The surface that the binder covers is a patch of helices, loops and a little strand on the antibiotic biosynthesis monooxygenase of Diaphorobacter aerolatus. The binder is a 71-residue miniprotein.

Target sequence, possibly one domain of the protein: MPAASPQFVVSQDAKRAHSATTVLVQFQVRTESREAFAKLMQSVKLNLPQVPGCLEASVFISEGQPLRYVLVEQWESAARHAAHVRALQDSGEWRAIEQHLDGAPTVEYLLEQ

Starting binder: MLKELSKEELKVFKKLFKENTKKYKEKKKENPEEADAEFQYFLWMLARERGVKLDNRATPKESYKRVKELL

Computed backbone of the complex, before any changes:
Amino acid sequence: MPAASPQFVVSQDAKRAHSATTVLVQFQVRTESREAFAKLMQSVKLNLPQVPGCLEASVFISEGQPLRYVLVEQWESAARHAAHVRALQDSGEWRAIEQHLDGAPTVEYLLEQ
Amino acid sequence: MLKELSKEELKVFKKLFKENTKKYKEKKKENPEEADAEFQYFLWMLARERGVKLDNRATPKESYKRVKELL
């Protein structure tokens, strides 16, 4: 008989594959913040994939509304994204983002069909 | 490359590490997924304060071990 039981390996990979979440984030940017927000989003594009649990992130501007940003993000789970947002809220960074906006940002958790 | 911290800053980091580890253990009993996500993010942020960038795909256990070595 083997000296040890088989390793339990599969559940972590399977759990991530089944719990992965697409997150849609939308920002409507005030005209006077156009340049500042563009620079902010360049930084977000580079840094967001380095955040724990973030798998991918893409930043878009609406072709017809160049002050409307849409972020499409892939996360290991909704809990991972929520932890990120909570940290931004706790640090004051979320409020700093909001000061550039015409209205509140929107965040949606999406399931692939 | 490690960032040097004052004795006071290091004391605060060690205190935060202890408190958040205890909080994690309590929350993990009730909501393991949420606890893991929050603790992993905390560890990642704490490592950054020492100038260390944790692998964003590391497990909470791997991250814990790495950060403990920094304290």

Every structure and every change in binding described here is a computed prediction, unconfirmed by measurement. Mutations are always in the binder, and each trial is compared with the working design, the best one so far.

The starting binder has no reliable placement on the target, so its residues have no known partners. Is a variant with E to I at position 34 and Y to W at position 41, both in the second helix, predicted to be the better binder? No, predicted worse. It also fails to settle on the target, so no contacts explain the result, and neither mutation can be singled out.

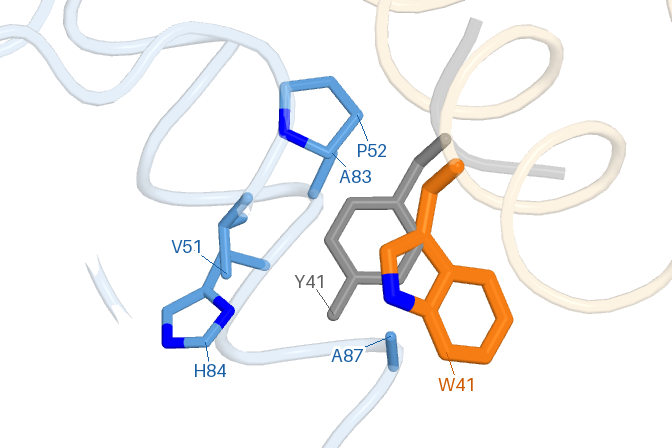
Y to W at position 41 near target V51, P52, H84 and A87, with the old side chain gray, the new one orange and target residues blue. These views use one predicted model apiece and draw its polar contacts as dashes; the text counts only contacts that most of the models share.

Tighter or looser predicted binding after E to W at position 33, another second-helix residue without a known partner? Looser. The placement remains uncertain with the large aromatic ring, and the reason for the decline is unclear.

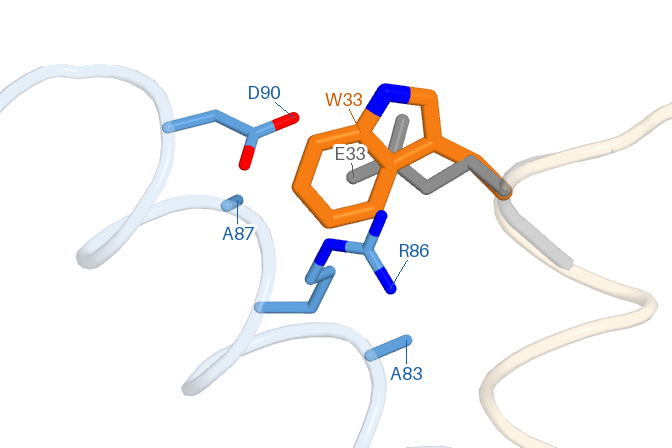
E to W at position 33 near target A83, R86, A87 and D90, with the old binder laid onto the new pose.

Would E to D at position 38 and M to R at position 45, in the same helix of the still unplaced binder, tighten or loosen the modelled grip? Tighten it, greatly. The binder now takes a definite position, with its D38 forming a salt bridge to target R86 and its R45 another to target E93. Opposite charges at these spaced sites probably align the two helices, though the credit cannot be divided. Both mutations enter the working design.

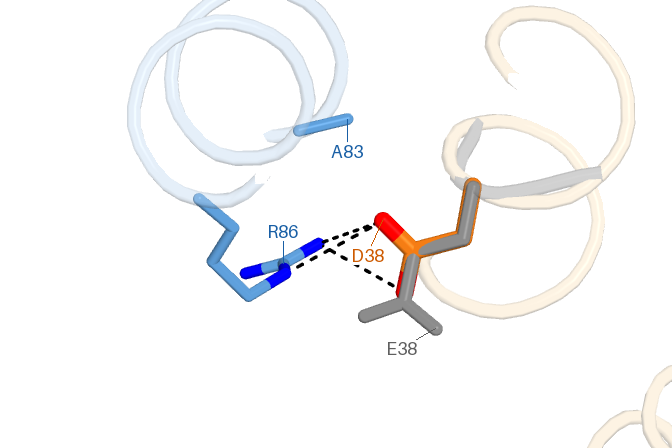
E to D at position 38 near target A83 and R86, with the old binder laid onto the new pose.

Binder Y41 now lies against target V51, H84 and A87 and hydrogen-bonds to H84. In the binder's loop, N56 hydrogen-bonds to the backbone of target P49, V51 and C54, rests on Q50, and pairs its own backbone with G53. Is a variant with Y to V at position 41 and N to T at position 56 predicted to bind better? No, predicted far worse. The defined placement disappears. Both side chains become shorter and branch near the backbone, and this trial alone cannot say which change matters.

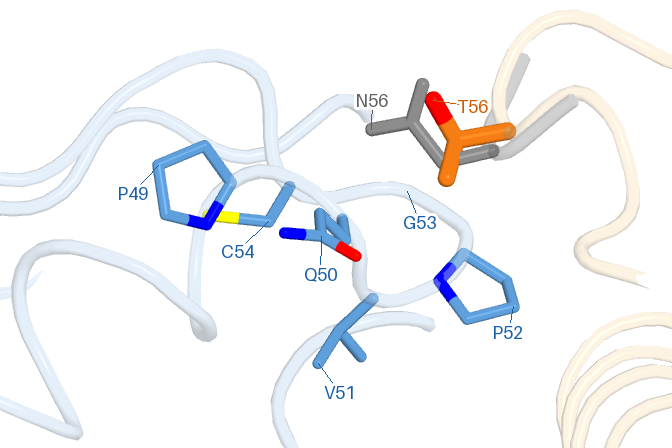
N to T at position 56 near target P49 through C54, with the variant laid onto the earlier design's pose.

Binder F13, in the first helix, has no lasting contact with the target. Tighter or looser predicted binding after F to L at position 13? Neither, really. Leucine stays clear of the target too, and one hydrophobic residue presumably serves as well as the other. The working design keeps F13.

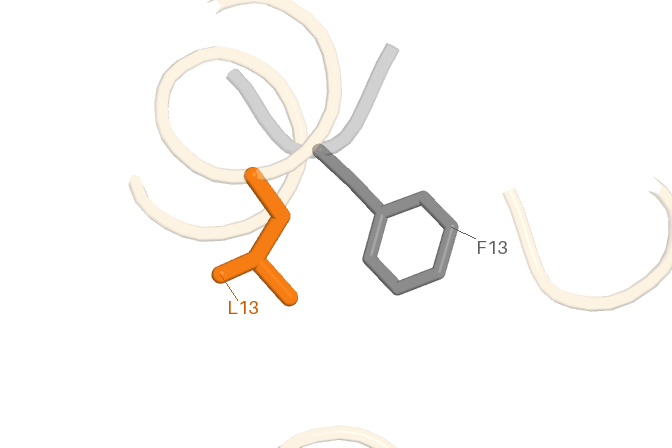
F to L at position 13, with no target residue close enough to be drawn.

Binder K53, in the loop, hydrogen-bonds to target Q50. Would K to Y at position 53 tighten or loosen the modelled grip? Neither, likely. Tyrosine only grazes Q50, which suggests that the lost hydrogen bond contributes little. K53 stays.

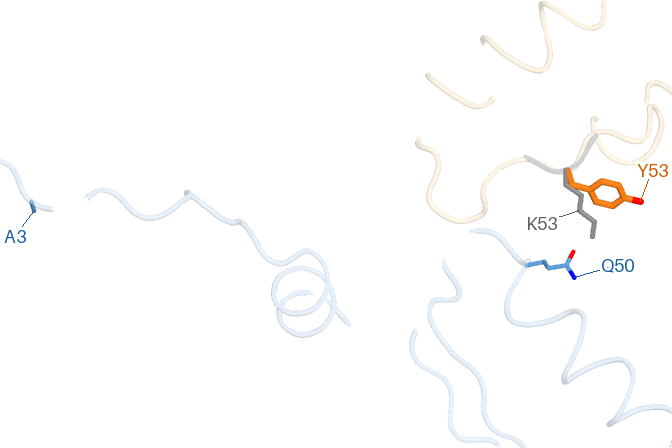
K to Y at position 53 near target A3 and Q50.

Binder A37, in the second helix, nestles against target A79 and R80. Is the variant with A to E at position 37 predicted to be the better binder? No, predicted far worse. The binder no longer has a dependable position. Although an arginine is nearby, the helices probably approach too closely here to fit a longer, charged side chain.

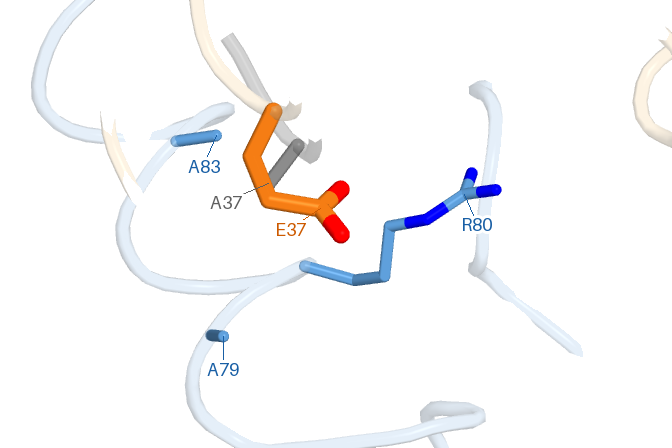
A to E at position 37 near target A79, R80 and A83.

Binder E33 rests on target A79. Tighter or looser predicted binding after E to M at position 33? Looser. Methionine lies against target H18 instead, outside the usual patch, suggesting that the binder has shifted. Both hydrophobic replacements at this position have fared worse, so a polar residue may suit it better.

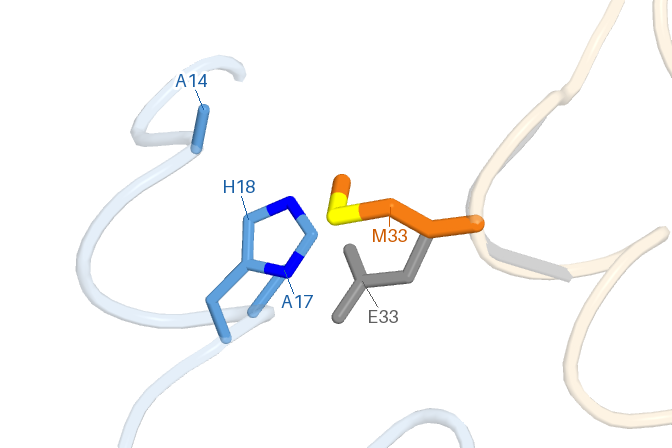
E to M at position 33 near target A14, A17 and H18, with the old binder laid onto the new pose.

Binder D38 has its salt bridge to target R86, and binder K53 its hydrogen bond to target Q50. Would D to E at position 38 with K to R at position 53 tighten or loosen the modelled grip? Loosen it. Both interactions survive, but binder E34 stops packing against R86, and binder K27 no longer sits near that like charge. The longer glutamate may hold R86 differently, although the two mutations are not separated here.

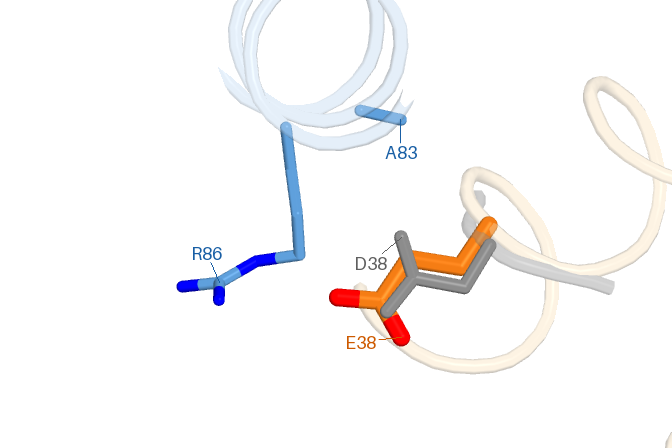
D to E at position 38 near target A83 and R86.

Binder N56 is hydrogen-bonded to the target backbone at P49, V51, G53 and C54. Is the variant with N to A at position 56 predicted to bind better? No, predicted worse. Alanine merely brushes target Q50, P52, G53 and R80. An asparagine amide can both donate and accept hydrogen bonds, which suits exposed loop backbone, and a methyl group can do neither.

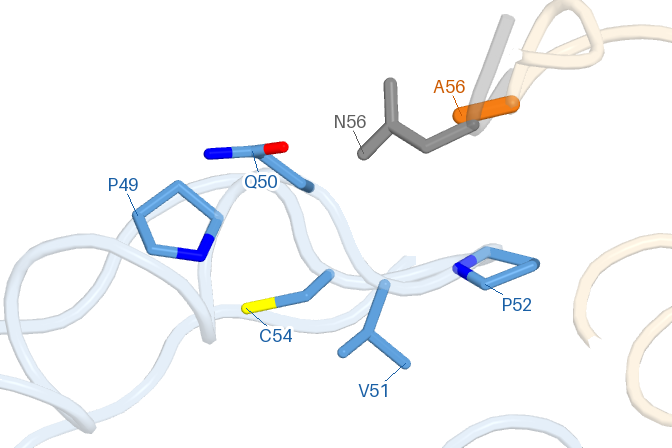
N to A at position 56 near target P49, Q50, V51, P52 and C54.

Binder Y41 touches target V51, H84 and A87, with a hydrogen bond to H84. Tighter or looser predicted binding after Y to V at position 41 alone? Much tighter. Valine trades those contacts for packing on target A83, while binder R45 gains a hydrogen bond to target S91. The compact side chain probably lets the helices seat together better. V41 joins the working design, and threonine at position 56 becomes the likely cause of the earlier pair's decline.

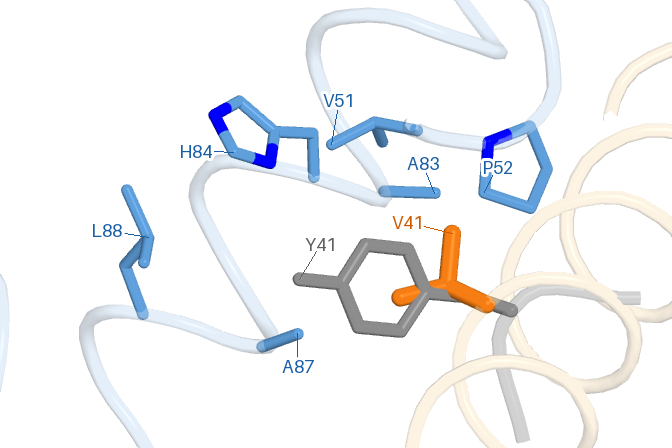
Y to V at position 41 near target V51, A83, H84 and A87.

Binder E34 leans on target R86, while binder N56 hydrogen-bonds to the target backbone at P49, V51 and G53 and touches Q50. Would E to D at position 34 with N to Q at position 56 tighten or loosen the modelled grip? Loosen it, sharply. No trustworthy placement remains. Each mutation keeps the functional group but alters its reach. A misplaced amide would fit the other results at position 56, but the shorter acid may also contribute.

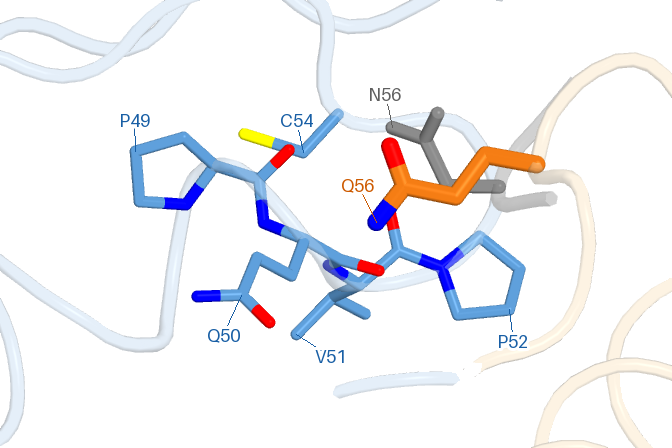
N to Q at position 56 near target P49, Q50, V51 and C54, with the variant laid onto the earlier design's pose.

Binder V41 sits on target A83, and binder K53 both packs against and hydrogen-bonds to target Q50. Is a variant with V to A at position 41 and K to I at position 53 predicted to bind better? No, predicted far worse. The binder loses its defined position. Alanine may be too small to fill the space over A83, or branched, nonpolar isoleucine may disturb the loop, and the trial cannot distinguish the two.

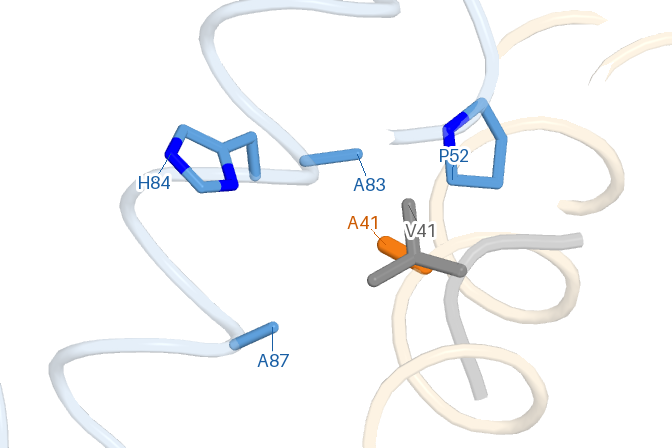
V to A at position 41 near target P52, A83, H84 and A87.

Binder Q40, in the second helix, presses on target P52. Tighter or looser predicted binding after Q to S at position 40? Tighter. Serine only skims target P52 and R80, but binder N56 gains packing against target V51. Removing bulk here plausibly lets the binder's loop settle closer. The working design takes on S40.

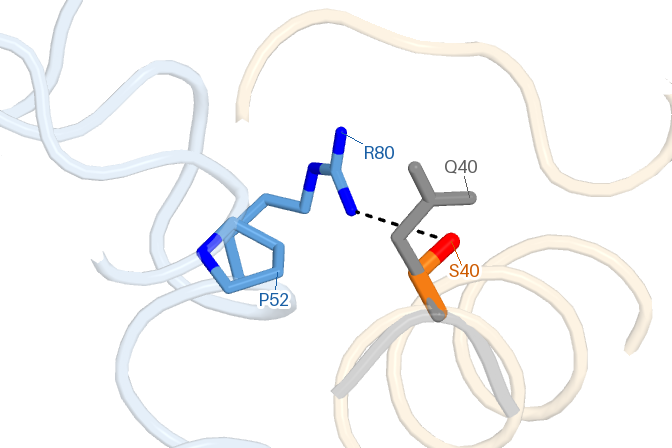
Q to S at position 40 near target P52 and R80.

Binder K53 contacts target Q50 as before, and binder R57, also in the loop, lightly touches target C54, L55 and E76. Would K to R at position 53 with R to S at position 57 tighten or loosen the modelled grip? Neither, likely. Arginine reproduces lysine's hydrogen bond and packing, while serine makes no lasting contact. Neither mutation is kept. The apparent tolerance of R53 points toward E38 as the weakness in their earlier pairing.

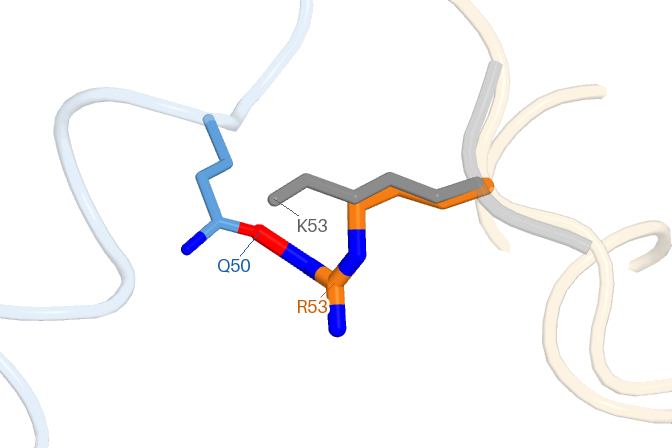
K to R at position 53 near target Q50.

Binder D38 still forms its salt bridge with target R86. Is the variant with D to V at position 38 predicted to be the better binder? No, predicted worse. Valine makes only glancing contact with target A83 and R86. Binder A37 gains packing on target A79, but binder E34 loses its hold on R86. A short acid appears to suit this arginine better than either a longer acid or a nonpolar group.

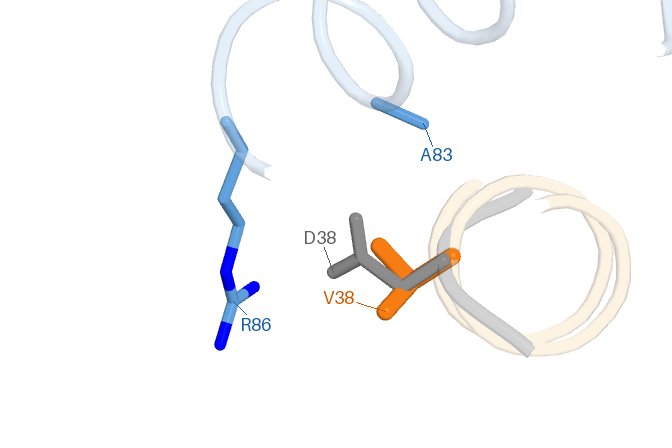
D to V at position 38 near target A83 and R86.

The best design overall carries D38, S40, V41 and R45. It is predicted to bind far better than the start, with a confidently modelled interface.

Final binder: MLKELSKEELKVFKKLFKENTKKYKEKKKENPEEADADFSVFLWRLARERGVKLDNRATPKESYKRVKELL

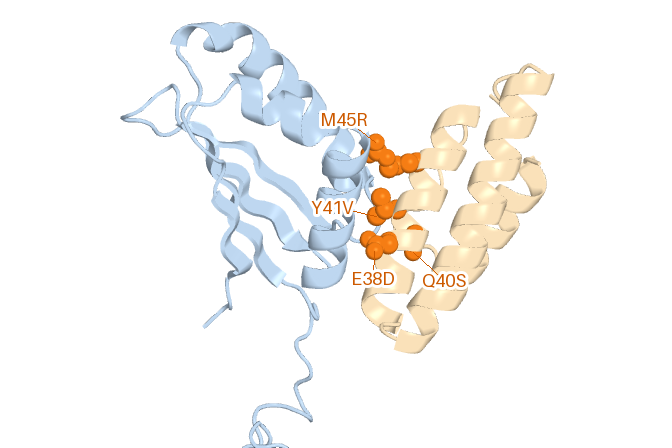
The whole final complex, with the target pale blue, the binder pale orange and the side chains that differ from the start as orange spheres.

On this target, the predictions favor a binder helix with complementary charges around a compact middle. A short acid at position 38 pairs with target R86, which binder E34 also packs against. Arginine at position 45 reaches target E93 and S91 across A87, though it was never tested alone. Between them, small residues are favored: alanine at 37 against target R80, serine at 40 beside P52, and valine at 41 on A83.

The target's P49 to C54 segment is the other anchor. The predictions favor asparagine at binder position 56 to hydrogen-bond to its backbone. Binder W44, never varied, packs on target Q50, V51 and P52 and hydrogen-bonds to the Q50 backbone. Binder positions 13, 53 and 57 tolerate some substitutions. The computed results argue against replacing N56, placing glutamate at 37, keeping bulky side chains at 40 or 41, lengthening or removing the acid at 38, and putting large hydrophobic residues at 33.